Designing a nanobody against an MBL fold metallo-hydrolase

The target is an MBL fold metallo-hydrolase from Gammaproteobacteria, possibly one domain of it: MRLVLCLMTVFMSASTFSQTSIPKMSAENGYIEPFKMFDNVYYIGDKWVSSYAIDTSSGLVIIDTLDFPYSKWIPKNLQKLGLGDKAVSYIIVTHGHSDHVGGVEFLQSIYNSKVIMTEKGLELTKKQSEKSKGENTFMPPKVFKFAEDESEVLLGDT

The starting binder is a nanobody of 120 residues: QVQLQESGGGLVQPGGSLRLSCTASESSDSILPMGWYRQISGKERELVARITSRDGSTDYSDSVKGRFTITRDNTKNTVYLQMNSLKRGDTAVYYCNAIISAYGGRYDIWGQGTQVTVSS

Computed backbone of the complex, before any changes:
Amino acid sequence: MRLVLCLMTVFMSASTFSQTSIPKMSAENGYIEPFKMFDNVYYIGDKWVSSYAIDTSSGLVIIDTLDFPYSKWIPKNLQKLGLGDKAVSYIIVTHGHSDHVGGVEFLQSIYNSKVIMTEKGLELTKKQSEKSKGENTFMPPKVFKFAEDESEVLLGDT
Amino acid sequence: QVQLQESGGGLVQPGGSLRLSCTASESSDSILPMGWYRQISGKERELVARITSRDGSTDYSDSVKGRFTITRDNTKNTVYLQMNSLKRGDTAVYYCNAIISAYGGRYDIWGQGTQVTVSS
């Protein structure tokens, strides 16, 4: 009982330290409900920034990640679509600006996904990461494979 | 830092028209929606019209629907507000607004405002 109390105290301190607020899922913040676009393609972006999930035989492929912390909406959107228990095998980043790449490290930390992007895209990401400060800082991803363009990124199963 | 340059305000008679424009300076940051808010004397700033760069979707306040039209030219980072059938109640300072995605976050930026006066 006393050992459990000490552990609870440690957990309480760690919990408050790791707390990151998710943006309110409201139309004012640009939130929209996720939906199936066609076949195995789903929209998981918001009103202003596009993001997609493709349900393939090898797991989900996410295309673009929203900016952080709005990328925290993506796991919730996958759950709403009934895709929450599927592996996220790949994250494809089409552009290095924060509204496309900003959530990539966050999602990779959750799903252990392989990141695919262009070398140009990574350079833009590094520039934006160097400008980031404070609560909204983000780090470049661990890149699995560089692509020449977006068509090469889709060479896999689906 | 992105800066907004507004133009097109002025004095107009009731029933007349004005066109506002707002140009965002070049930046590596992403410009999400752009549009206008207005502040009528003695009231809080309120949304007038907003357009997204992603797909051109628009939002209008109920008080301007059917009279005002927002359009954009993404190649110039410019939005236009066509204001038709102006009423005395449209008199306000009109502020250009954009939401910017930078540093892994979003923030509003504002123009300095342009006066629109509807008076006979």
């Amino acid at each position: 009982m006393r050992l459990v109390l000490c552990l609870m105290t440690v957990f309480m301190s760690a919990s408050t330290f790791s707390q990151t607020s998710i943006p309110k899922m409201s139309a004012e913040n640009g939130y929209i409900e996720p939906f199936k676009m066609f076949d195995n393609v789903y929209y998981i972006g918001d009103k202003w920034v596009s993001s997609y999930a493709i349900d393939t035989s090898s797991g989900l492929v996410i295309i673009d990640t929203l900016d952080f912390p709005y990328s925290k909406w993506i796991p919730k959107n996958l759950q709403k679509l009934g895709l929450g228990d599927k592996a996220v095998s790949y994250i494809i980043v089409t552009h290095g600006h924060s509204d496309h790449v900003g959530g990539v490290e966050f999602l990779q930390s959750i799903y252990n996904s392989k990141v695919i992007m262009t070398e140009k895209g990574l350079e833009l990401t590094k520039k934006q990461s160097e400008k980031s400060k404070g609560e909204n800082t983000f780090m470049p991803p661990k890149v699995f494979k560089f692509a020449e363009d977006e068509s090469e990124v889709l060479l896999g199963d689906t | 830092q992105v800066q907004l340059q507004e133009s097109g305000g002025g004095l107009v008679q009731p029933g007349g028209s004005l066109r506002l424009s707002c140009t965002a300076s070049e930046s590596s940051d992403s410009i999400l929606p752009m549009g206008w808010y207005r502040q009528i004397s003695g009231k809080e700033r309120e949304l007038v019209a907003r357009i997204t760069s992603r797909d051109g979707s628009t939002d209008y306040s109920d008080s301007v629907k059917g009279r005002f039209t927002i359009t954009r030219d993404n190649t110039k980072n410019t939005v236009y507000l066509q204001m038709n059938s102006l009423k005395r109640g449209d008199t306000a300072v009109y502020y250009c607004n954009a939401i910017i995605s930078a540093y892994g976050g979003r923030y509003d930026i504002w123009g300095q405002g342009t006066q629109v006066t509807v008076s006979s």

The site consists mostly of loops. It includes the target's D46 to S50, with aromatic W48 in the middle, the stretch from D67 to Y70, a polar patch from H95 to D99, and several residues between Q128 and F138. Numbering is sequential along each chain, without an antibody scheme. Every structure and outcome here is computed rather than measured.

Problem. The first step mutates the binder's R to N at position 54 in CDR2 and G to E at position 104 in CDR3. R54 hydrogen-bonds to the target's K47 backbone and rests against W48, V49 and S50. G104 grazes target F68, P69, S98, N136 and F138. How does the variant compare with the start?

Solution. It comes out behind in the prediction. N54 bonds to the target's K47 and W48 backbones but leaves V49 and S50, E104 only brushes N136, and binder D59 loses its salt bridge to K47. Either mutation could be responsible.

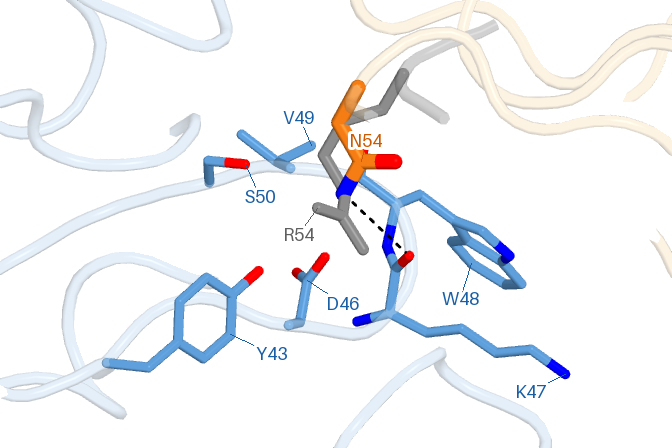
R to N at position 54 beside target Y43 and D46 to S50, with the old side chain gray, the new one orange and target residues blue. Dashes in these pictures mark polar contacts in a single prediction; the text follows the consensus of the predictions, so the two can differ.

Problem. What happens with G to Y at position 104 alone, where glycine lightly meets those same target residues?

Solution. The prediction puts it behind the start. Y104 merely skims target N136, and although binder R106 gains contact with W48, neighboring Y103 leaves target K131 and S132. A side chain here probably disturbs the loop's fit.

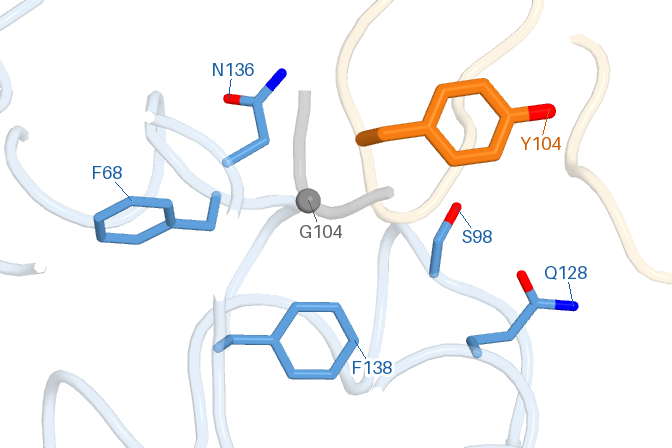
G to Y at position 104, with target F68, S98, N136 and F138.

Problem. Binder A102 makes only faint contact with target S98. What does A to E at position 102 do?

Solution. This design comes out ahead in the prediction and becomes the running best. E102 lies against target H97 and hydrogen-bonds to it and Q128, while the binder backbone at 103 and 104 gains bonds to Q128 and S98. The longer, acidic side chain likely reaches polar partners that alanine cannot.

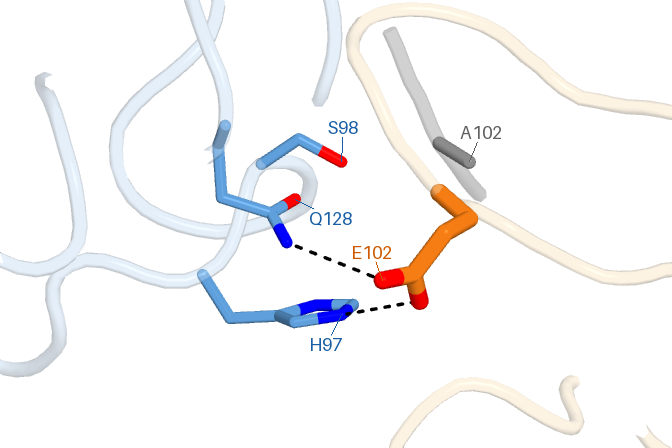
A to E at position 102, with target H97, S98 and Q128.

Problem. This step combines S to G at position 30, I to L at position 99 and Y to G at position 103. S30 grazes target H97, I99 rests on W48, and Y103 lies against Q128 and K131, with a backbone bond to Q128. How does it fare?

Solution. It comes out ahead in the prediction, and all three mutations are kept. The G30 backbone bonds to target H97, L99 stays on W48, and the G103 backbone bonds to S98, Q128 and S132. Glycine may let the loops approach more closely, though no mutation can be credited separately.

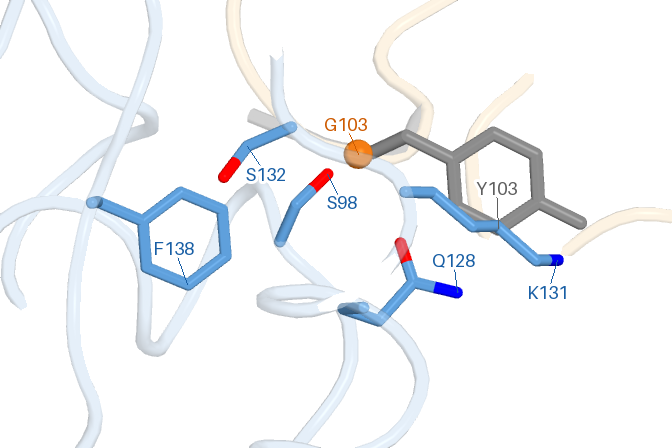
Y to G at position 103, with target S98, Q128, K131 and S132.

Problem. Consider D to W at position 59, G to D at position 105 and R to I at position 106. D59 forms a salt bridge with target K47, and G105 bonds backbone to backbone with F68. R106 forms salt bridges with target D46 and D67, bonds to the N29 backbone and leans on Y70. What follows?

Solution. The variant falls far behind in the prediction, with no reliable placement on the target. Removing the salt bridges is a plausible cause, but this step cannot separate the mutations.

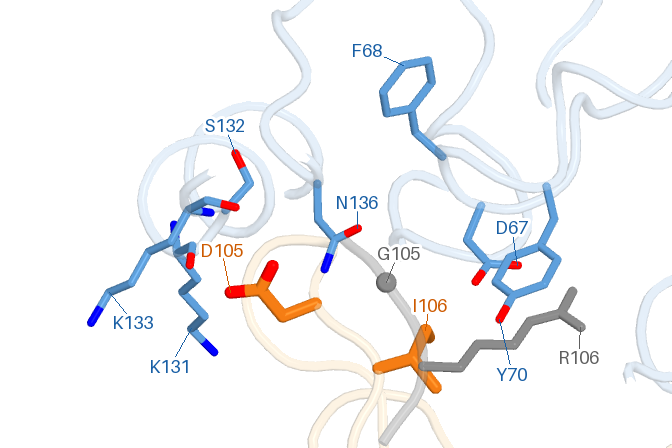
R to I at position 106 and G to D at position 105, laid onto the earlier pose near target D67, F68 and Y70.

Problem. Take P to Y at position 33, R to Y at position 54 and E to Y at position 102. P33 touches target W48, R54 spans K47 to S50, and E102 bonds to H97 and Q128 and now pairs with K131. How do the tyrosines compare?

Solution. They come out behind the running best in the prediction. Y33 meets target W48, Y54 meets W48 and S50, and Y102 meets K131, but the hydrogen bonds and salt bridge of the replaced residues vanish. Aromatic packing apparently does not compensate.

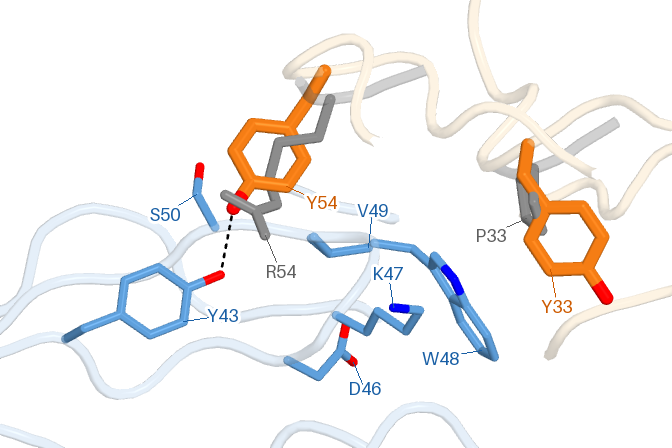
R to Y at position 54 and P to Y at position 33, with target K47, W48 and S50.

Problem. Binder L32, in CDR1, nestles against target W48, V49 and D99. What is the effect of L to I at position 32?

Solution. The prediction leaves it far behind and finds no trustworthy pose. Isoleucine is similarly hydrophobic but branches nearer the backbone, so shape may matter here, though there are no contacts to confirm it.

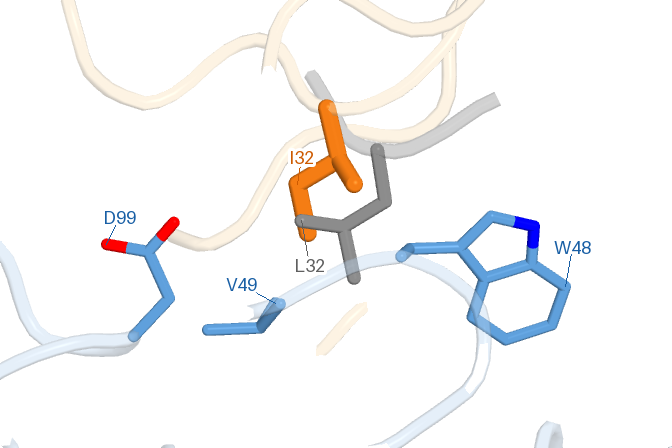
L to I at position 32, with target W48, V49 and D99.

Problem. Binder R106 engages target N29, D46, D67 and Y70. What does R to I at position 106 do by itself?

Solution. It comes out far behind in the prediction, without a dependable pose. This mutation alone is enough for the drop, probably because the target's D46 and D67 need a long, positively charged partner.

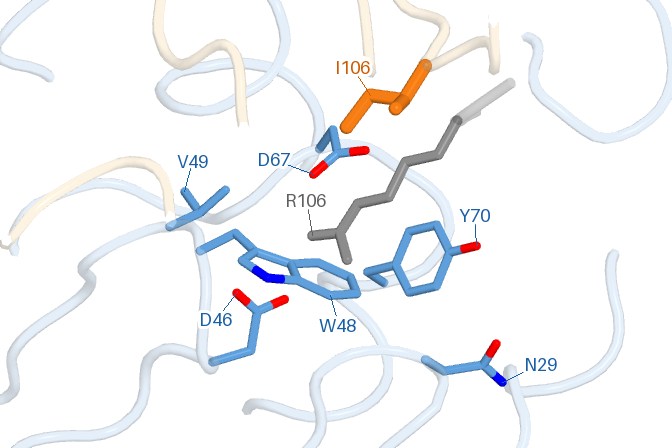
R to I at position 106, laid onto the earlier pose near target N29, D46, D67 and Y70.

Problem. Binder G105 shares a backbone hydrogen bond with target F68. How does G to I at position 105 fare?

Solution. The design lands far behind in the prediction, and its placement is uncertain. The loop may need the small size or unusual backbone angles of glycine to reach F68.

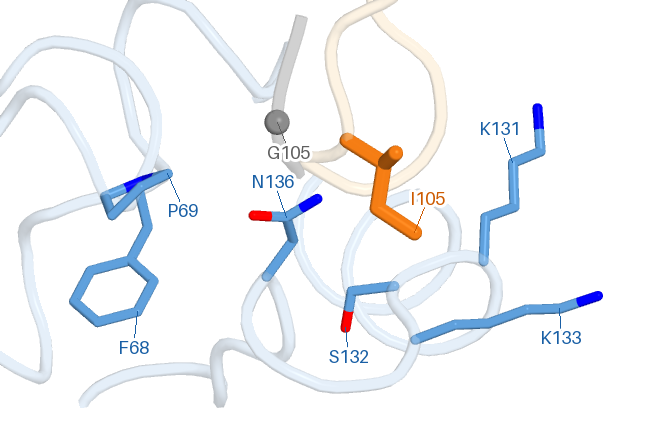
G to I at position 105, laid onto the earlier pose near target F68, P69 and N136.

Problem. This step pairs D to E at position 29 with G to A at position 105. D29 bonds to target H95 and lies against H95 and H97, while G105 bonds to F68. What results?

Solution. The pair comes out behind in the prediction. E29 only grazes the histidines, and A105 touches target N136 but loses the F68 bond. Even one extra carbon may spoil either fit, although the effects are not separated.

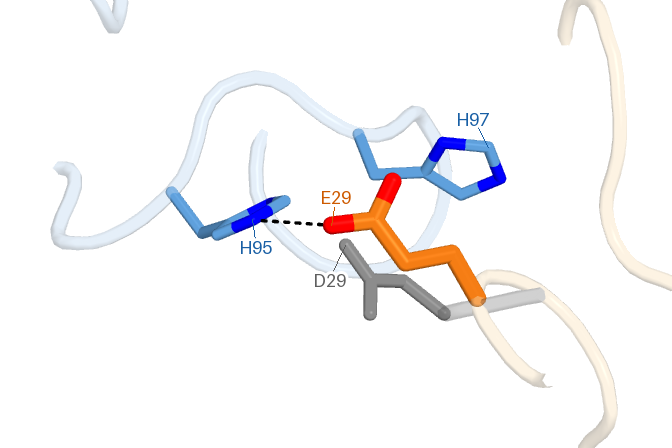
D to E at position 29, with target H95 and H97.

Problem. Now take L to T at position 32, R to Y at position 54 and R to Y at position 106. L32 and R54 both touch target W48 and V49, and R106 pairs with D46 and D67. Where does the variant stand?

Solution. It is far behind in the prediction, with no credible docking. The single mutations at 32 and 106 suggest that losing either original residue could contribute.

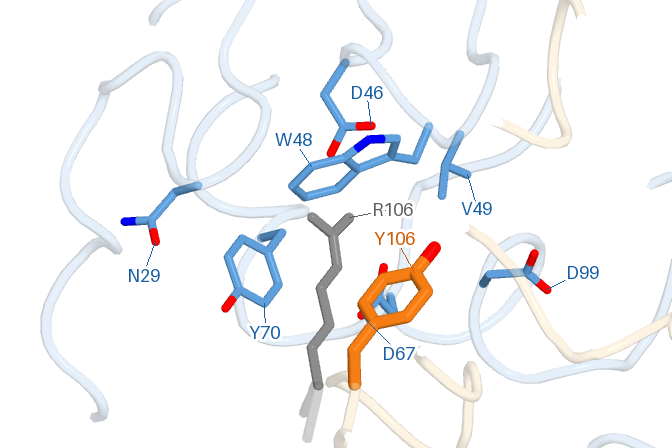
R to Y at position 106, laid onto the earlier pose near target D46, D67 and Y70.

Problem. The mutations are P to M at position 33, D to E at position 59 and G to V at position 103. P33 rests on target W48, D59 pairs with K47, and the G103 backbone bonds to S98, Q128 and S132. What happens?

Solution. Together they come out far behind in the prediction. E59 keeps the salt bridge, but M33 scarcely reaches W48. V103 trades the backbone bonds for packing against target Q128, S132, T137 and F138, and binder G30, S101 and E102 lose their bonds to H97. Valine's bulk may displace the loop, though its role is not isolated.

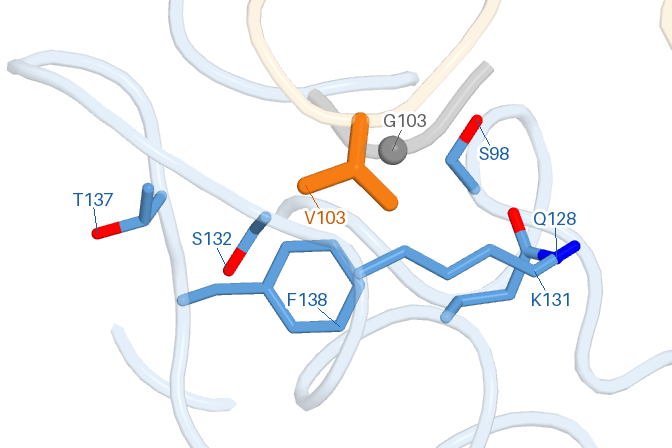
G to V at position 103, with target Q128, S132, T137 and F138.

Problem. Try P to N at position 33 with S to T at position 101. P33 contacts target W48, and S101 hydrogen-bonds to D67, H97 and S98. How does this compare?

Solution. The prediction puts it ahead, making it the running best. N33 stays on target W48, while T101 keeps bonds to H97 and S98 and presses against D67 and D99. Binder R50 gains contact with target W48, R54 bonds to Y43 and Y107 to N136, although G103 loses its bonds to S98 and S132. Threonine's methyl may fill space while its hydroxyl still bonds, but either mutation could explain the gain.

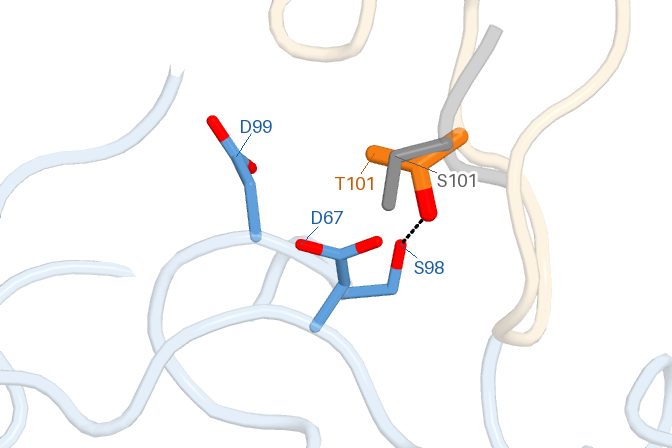
S to T at position 101, with target D67, S98 and D99.

Problem. Binder G103 retains a backbone bond to target Q128. What does G to S at position 103 do?

Solution. It comes out behind in the prediction. S103 touches target S132 and F138, but it and E102 lack the bonds to Q128. Binder T101 exchanges its bonds to H97 and S98 for one to D67. Even a small side chain seems to shift this loop.

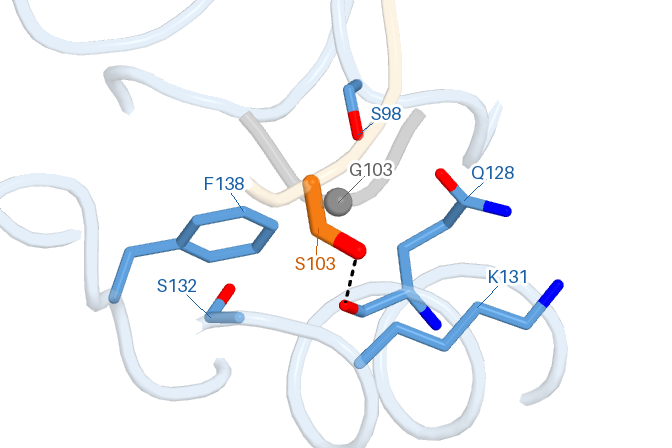
G to S at position 103, with target Q128, S132 and F138.

Problem. This step makes S to N at position 57 and T to N at position 101. S57 brushes target K47, and T101 sits against D67 and D99 while bonding to H97 and S98. What is the outcome?

Solution. The variant comes out far behind in the prediction. N57 still only brushes K47. N101 bonds to target D67 and S98 but not H97, and binder E102 loses Q128 and K131. The larger amide at 101 may push its neighbor aside, though it is not tested alone.

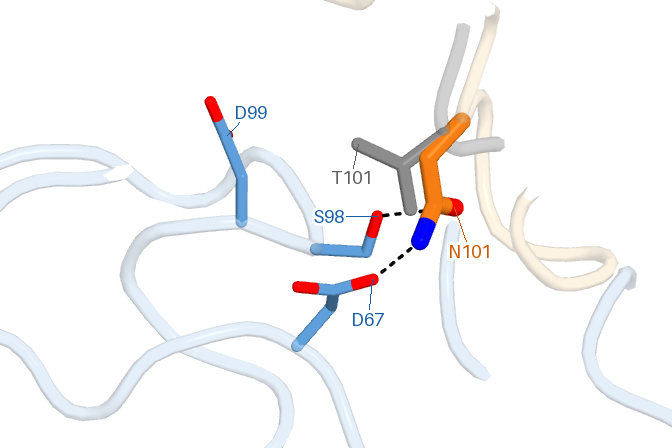
T to N at position 101, with target D67, S98 and D99.

The overall best design comes from the step that introduces N33 and T101, and it also carries G30, L99, E102 and G103. It comes out far ahead of the start in the prediction, with a confidently modelled interface.

Its sequence is: QVQLQESGGGLVQPGGSLRLSCTASESSDGILNMGWYRQISGKERELVARITSRDGSTDYSDSVKGRFTITRDNTKNTVYLQMNSLKRGDTAVYYCNALITEGGGRYDIWGQGTQVTVSS

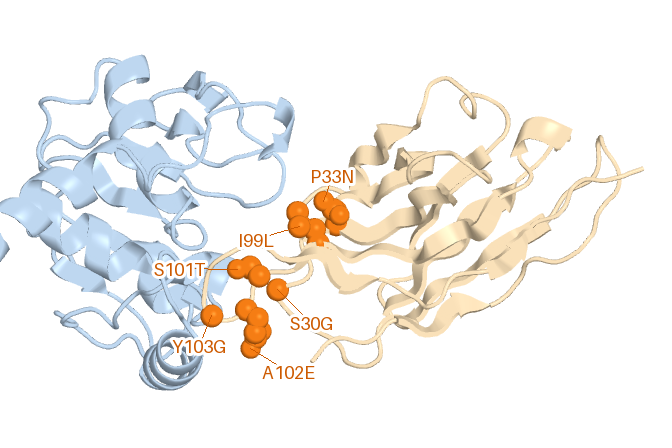
The whole final complex, with the target pale blue, the binder pale orange and the side chains that differ from the start as orange spheres.

The predictions favor a binder that surrounds the target's W48, here with L32, N33, R50, T52, R54 and L99, and they prefer leucine's particular shape at 32. They also favor matched charges: binder R106 against target D46 and D67, E102 against K131 with hydrogen bonds to H97 and Q128, and D59 against K47. A small hydroxyl side chain at 101 appears to suit the target's S98 region, and glycines at 103 to 105 seem to let the CDR3 backbone lie close enough to bond.

The predictions argue against adding side chains at those glycines, removing the positive charge at 106, or branching near the backbone at 32. Less certainly, because the mutations come in groups, they disfavor asparagine at 101 and tyrosine in place of the charged residues at 54 and 102.